Client: The target is a bacterial DUF192 domain-containing protein, possibly just one domain of it. Its sequence is: MNKKKVVKIINATNGHFLAKIAVYADSFFSRLVGLLGKKSLEEGEGLVLKPCNMVHTIGMRFDIDVLFLSEANEILYIINEMKPQKISPLIKKSVLVVELPAGTIQKTNTQIGDEIELLVENKPA

My starting minibinder is: SSELREEAAALHLEQFLQYERETVLSSMDEEERESITEEELAALMKLGVSGKTPEELYNILMDQYEDATDEELKAIIEELKEQLEEMNQ

Co-folded model of the target and the binder:
Amino acid sequence: MNKKKVVKIINATNGHFLAKIAVYADSFFSRLVGLLGKKSLEEGEGLVLKPCNMVHTIGMRFDIDVLFLSEANEILYIINEMKPQKISPLIKKSVLVVELPAGTIQKTNTQIGDEIELLVENKPA
Amino acid sequence: SSELREEAAALHLEQFLQYERETVLSSMDEEERESITEEELAALMKLGVSGKTPEELYNILMDQYEDATDEELKAIIEELKEQLEEMNQ
């Protein structure tokens, strides 16, 4: 089994961390599973889905914040506090989605047009 | 109105089902995609990217649009029609 890839996520426009340890889901099954089965996301956690331009919260048990990013890691669209049992719009130019604890976008003053930086972490020893 | 809500839900459902189909197909290499039967694909889709039937998804979308205004619904419908046309090219 390949080991999980994790990243730090930074709003490069304003310097705020959005996540300090986010799972990077770039396989079919990891994207499919997403956050299903989890009871929460803790502060500093997150999920990156790539490639991705549409998400849903069917079967989830908590709210999340959602960012849709372009190829240039620019925020194209934001969903604040996306409730369970919802289906997002399809964001045509999105190639990557970031899912964060609900309230993260507001706390960090993150806005459409901001640039996101993803920093790949080495696997813990 | 109920007609606009129903139309928005139906169009969004069509878009999501196409998205689910593309998601399943994209998980396959070229040989797998060329050899998969429609029956096998349908079975994979029932196991479900979302895990829901089309009827269940429609009801979820009807609930999602419960509080949308007619102006919001008209804009959503227009966008969905445009996107679906592009997906079918």

Where does it sit?

Consultant: Against a largely hydrophobic site, with the target's Met54, Ile58, Ile87 and Leu90 in loops, Phe28 and Leu32 in helices, and Lys92 offering a charge. All structures and binding changes here are computed, not measured.

Client: What about Y19L? The binder's Tyr19, in helix 1, packs against target Met54 and hydrogen-bonds to its backbone.

Consultant: Computed binding goes up, making this the parent sequence. Leucine keeps only the packing, but binder Gly48 and Ser50 gain hydrogen bonds to target His56 and Ile58. A small shift in pose may be responsible.

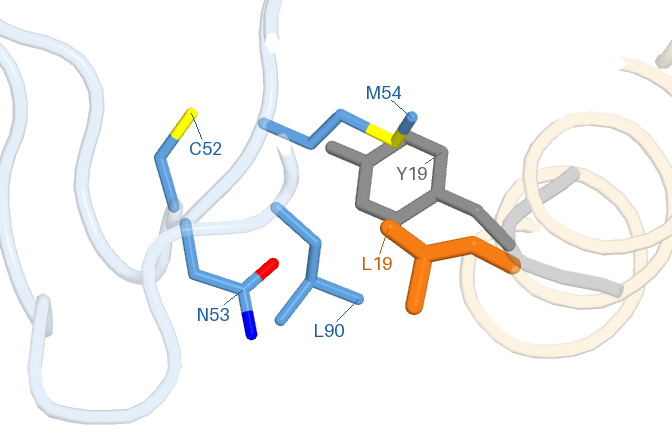
Y19L near target Met54 and Asn53, with the old side chain gray, the new orange and target residues blue. Dashes in these pictures mark polar contacts in a single prediction; only those that persist from model to model count as bonds in the text.

Client: And E20D? Binder Glu20 has no lasting target contact.

Consultant: It ranks lower and is dropped. Aspartate makes none either, yet those hydrogen bonds to His56 and Ile58 disappear. Its poorer helix-forming tendency may unsettle helix 1.

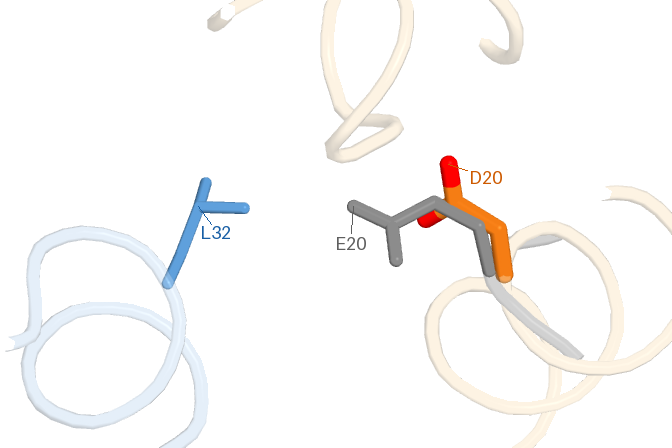
E20D with target Leu32.

Client: How about E22R with G48S? Binder Glu22 makes no steady contact, while Gly48, in helix 3, hydrogen-bonds through its backbone to target His56.

Consultant: The calculation favors the pair, and both carry forward. Ser48 keeps that bond and Arg22 finds no partner, so the contacts don't explain the gain or single out either swap.

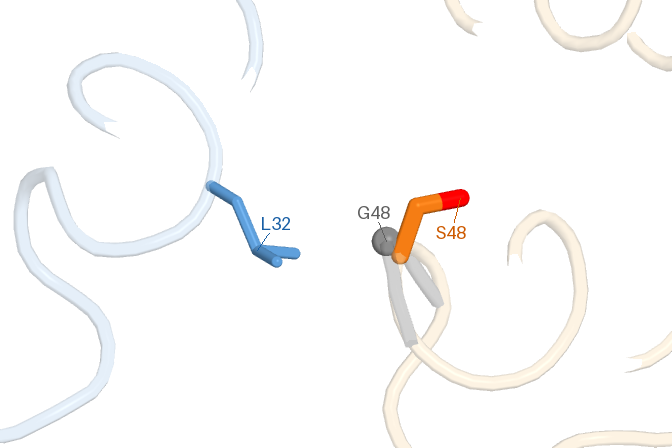
G48S with target Leu32.

Client: What does L19Y do here? Binder Leu19 rests against target Met54.

Consultant: The modelled interaction gets stronger, so tyrosine returns to the parent sequence. It packs against target Asn53 and Met54 and hydrogen-bonds to both. The swaps at 22 and 48 may let its ring and hydroxyl sit better than they originally did.

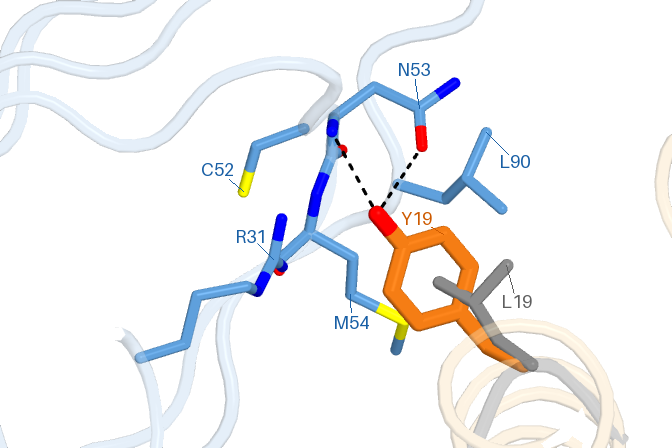
L19Y near target Asn53 and Met54.

Client: And T23Y? Binder Thr23 grazes target Arg31.

Consultant: Computed binding hardly moves, so threonine stays. Tyrosine lies against target Phe28 and Arg31 and hydrogen-bonds to the target's Ser27 backbone, without evident benefit.

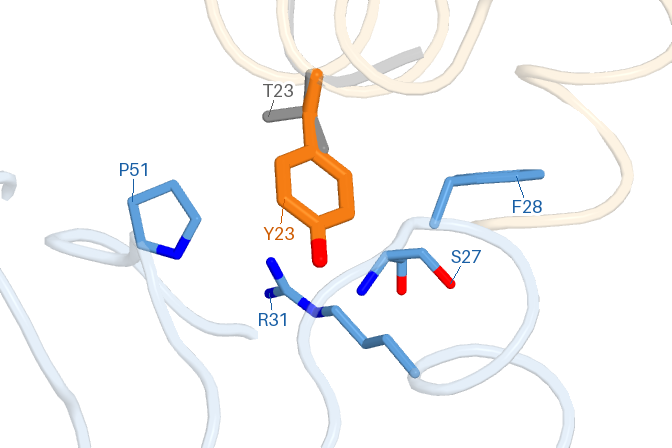
T23Y with target Ser27, Phe28 and Arg31.

Client: What about L57E with E86R? Binder Leu57 brushes target Ile58, and Glu86, in helix 5, forms a salt bridge with target Lys92.

Consultant: This design ranks far lower and is discarded. No reliable binding pose emerges. Arginine could repel Lys92, and glutamate puts a charge near hydrophobic Ile58; either might be responsible.

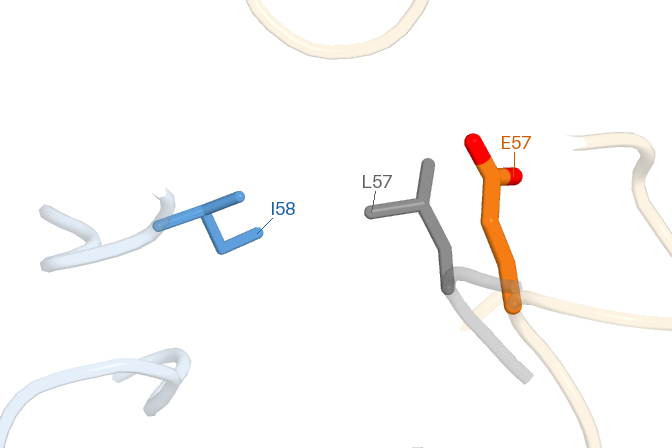
L57E laid onto the earlier design's pose, with target Ile58.

Client: And F16L with Q83L? Binder Phe16 nestles among target Met54, His56, Ile58 and Ile87. Gln83 touches target Leu90 and hydrogen-bonds to its backbone.

Consultant: The modelled interaction gets weaker, so neither is kept. Leu16 reaches only Met54 and Ile87, while Leu83 meets target Lys92 instead of Leu90. Lost ring coverage and the lost hydrogen bond are both plausible causes.

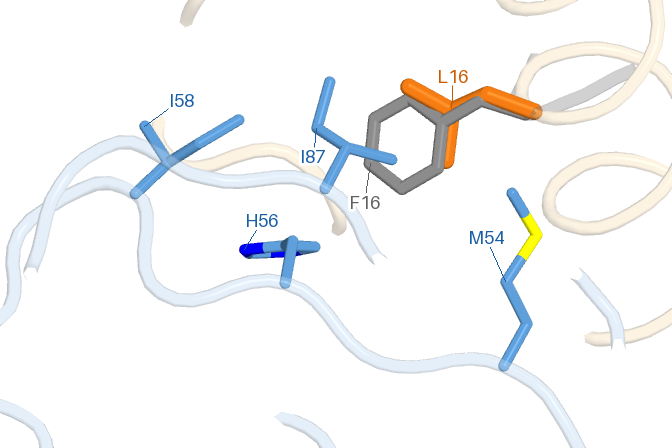
F16L with target Met54, His56, Ile58 and Ile87.

Client: How about Q15Y with E86F? Binder Gln15 lies against target Met54 and Leu90, and Glu86 pairs with Lys92.

Consultant: The calculation strongly disfavors them, and the parent sequence stands. Tyr15 keeps the same neighbors, but Phe86 has no steady contact, and binder Glu79 takes over Lys92. Binder Tyr19 also loses hydrogen bonds. Crowding by Tyr15 or removal of the acid at 86 could each contribute.

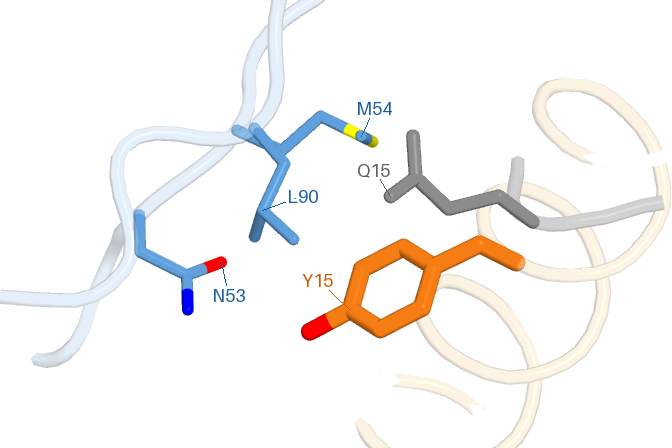
Q15Y with target Asn53, Met54 and Leu90.

Client: And L57I, where the binder's helix 4 leucine just reaches target Ile58?

Consultant: It ranks about level and isn't adopted. Isoleucine sits more firmly against Ile58, as does binder Val49, but similar hydrophobic side chains seem interchangeable here.

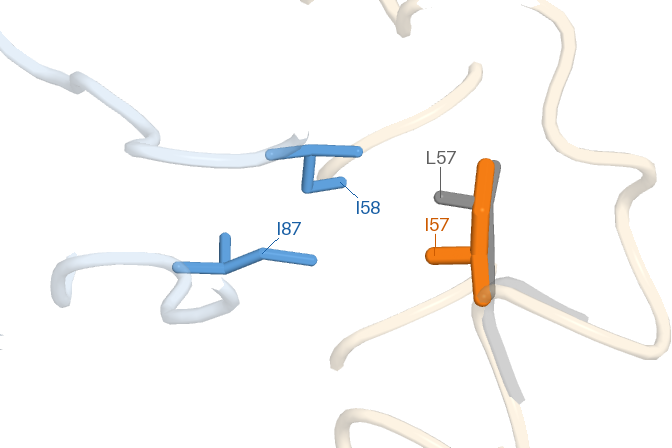
L57I with target Ile58 and Ile87.

Client: What about V24K with Q64S? Binder Val24 touches target Phe28. Gln64 leans on target Lys86 and hydrogen-bonds to the Ile87 backbone.

Consultant: Computed binding goes down sharply, so both are rejected. Lys24 leaves Phe28, and Ser64 only skims Ile87, probably too short for the hydrogen bond. Binder His12, Phe16 and Tyr19 lose some packing too. The swaps' shares can't be separated.

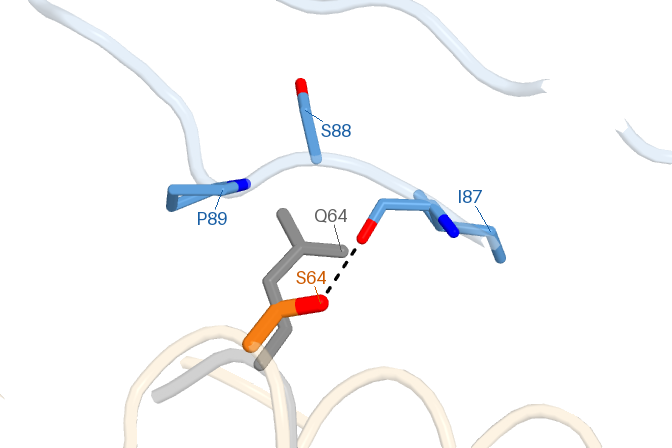
Q64S with the old binder laid onto the new pose, near target Ile87, Ser88 and Pro89.

Client: And L44Y? Binder Leu44, in helix 3, packs against target Phe28.

Consultant: The modelled interaction is essentially unchanged, and leucine remains. Tyrosine also meets Phe28, suggesting that either side chain covers it adequately.

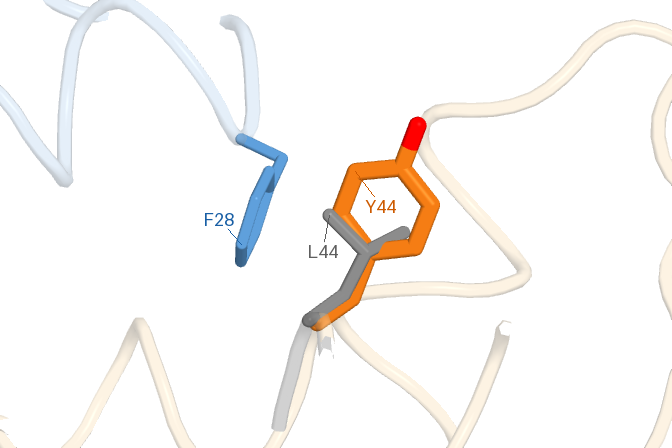
L44Y with target Phe28.

Client: How about F16A with Y19E? Binder Phe16 spans target Met54, His56, Ile58 and Ile87, while Tyr19 packs and hydrogen-bonds at Asn53 and Met54.

Consultant: The design is heavily disfavored by the calculation and goes no further. Its placement on the target becomes uncertain. Removing both rings likely strips hydrophobic cover from Met54 while putting a charge beside it.

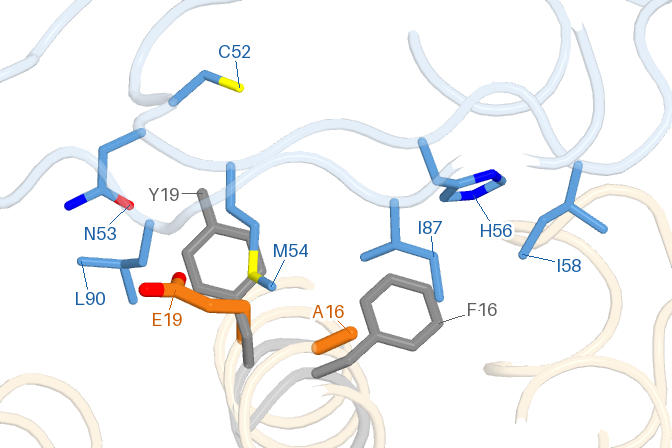
F16A and Y19E laid onto the earlier design's pose, near target Asn53, Met54, His56, Ile58 and Ile87.

Client: And T23N with I60A? Binder Thr23 grazes target Arg31, and Ile60, in helix 4, packs against Ile58.

Consultant: The ranking holds roughly steady, leaving the parent sequence in place. Asn23 still grazes Arg31, and Ala60 only skims target Ile58 and Gln85. Binder Leu57 closes in on Ile58, perhaps compensating.

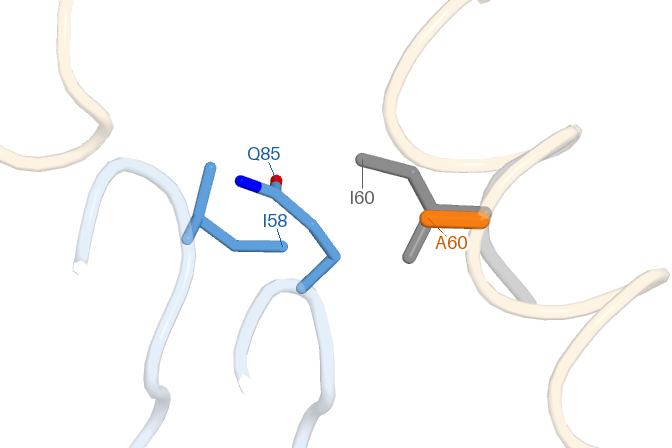
I60A with target Ile58 and Gln85.

Client: What about A43E? Binder Ala43 has no steady target contact.

Consultant: Computed binding stays about the same, so alanine is retained. Glutamate finds no partner either, presumably facing solvent.

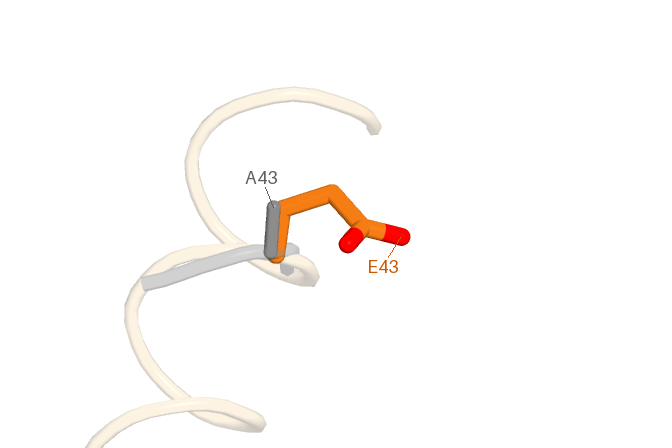
A43E, with no target residue close enough to draw.

Client: And K52E? Binder Lys52, in a loop, rests against target Ile58.

Consultant: The calculation shows no real preference, and lysine stays. Glutamate lightly touches target Ile58 and Gln85, so the sign of this charge seems unimportant.

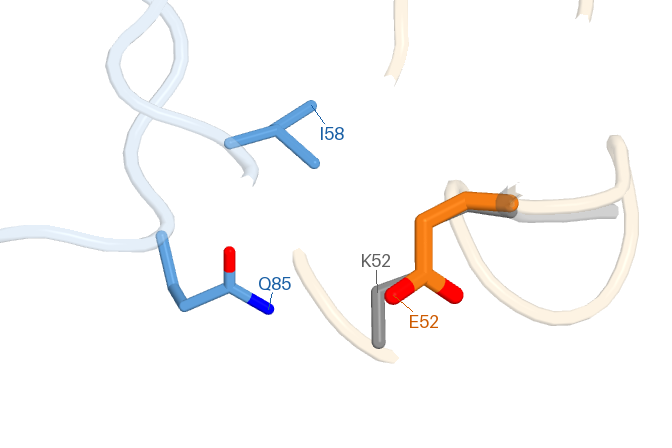
K52E with target Ile58 and Gln85.

Client: How about H12R? Binder His12 packs against target Ile87 and hydrogen-bonds to the Ser88 backbone.

Consultant: It ranks much like the parent sequence and isn't taken up. Arginine trades those contacts for packing on target Pro89, which may offset their loss.

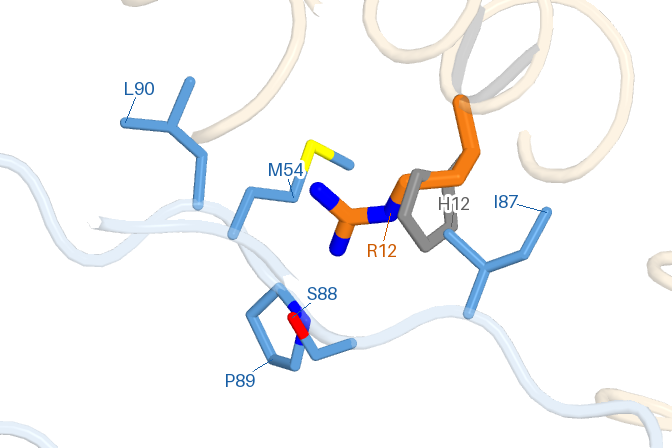
H12R near target Ile87, Ser88 and Pro89.

Client: Which design comes out best overall?

Consultant: The one carrying E22R and G48S, with Tyr19 restored. It ranks far above the start, with a confidently predicted interface: SSELREEAAALHLEQFLQYERRTVLSSMDEEERESITEEELAALMKLSVSGKTPEELYNILMDQYEDATDEELKAIIEELKEQLEEMNQ

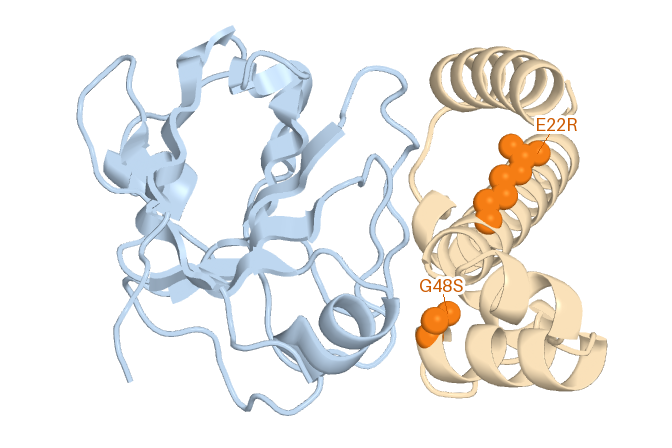
The final complex, with the target pale blue, the binder pale orange and side chains differing from the start as orange spheres.

Client: So what does this target want from a binder?

Consultant: The predictions favor aromatic cover around target Met54, from binder Phe16 and, once Arg22 and Ser48 are present, Tyr19. They favor polar groups placed against the target's loops: binder Ser48 at His56, Ser50 at Ile58, Gln64 at Ile87 and Gln83 at Leu90. The best design also keeps Gln15 beside Met54, hydrophobic Val24 and Leu44 against target Phe28, and acidic Glu86 opposite target Lys92.

Binder positions 12, 23, 43, 44, 52 and 60 tolerate the swaps tried, and 57 accepts isoleucine. The predictions argue against shortening Glu20, shrinking Phe16 or Gln64, replacing Glu86, or adding charge at 19, 24 or 57. Apart from Glu20, those cautions come from paired swaps, so each position's individual importance remains an inference.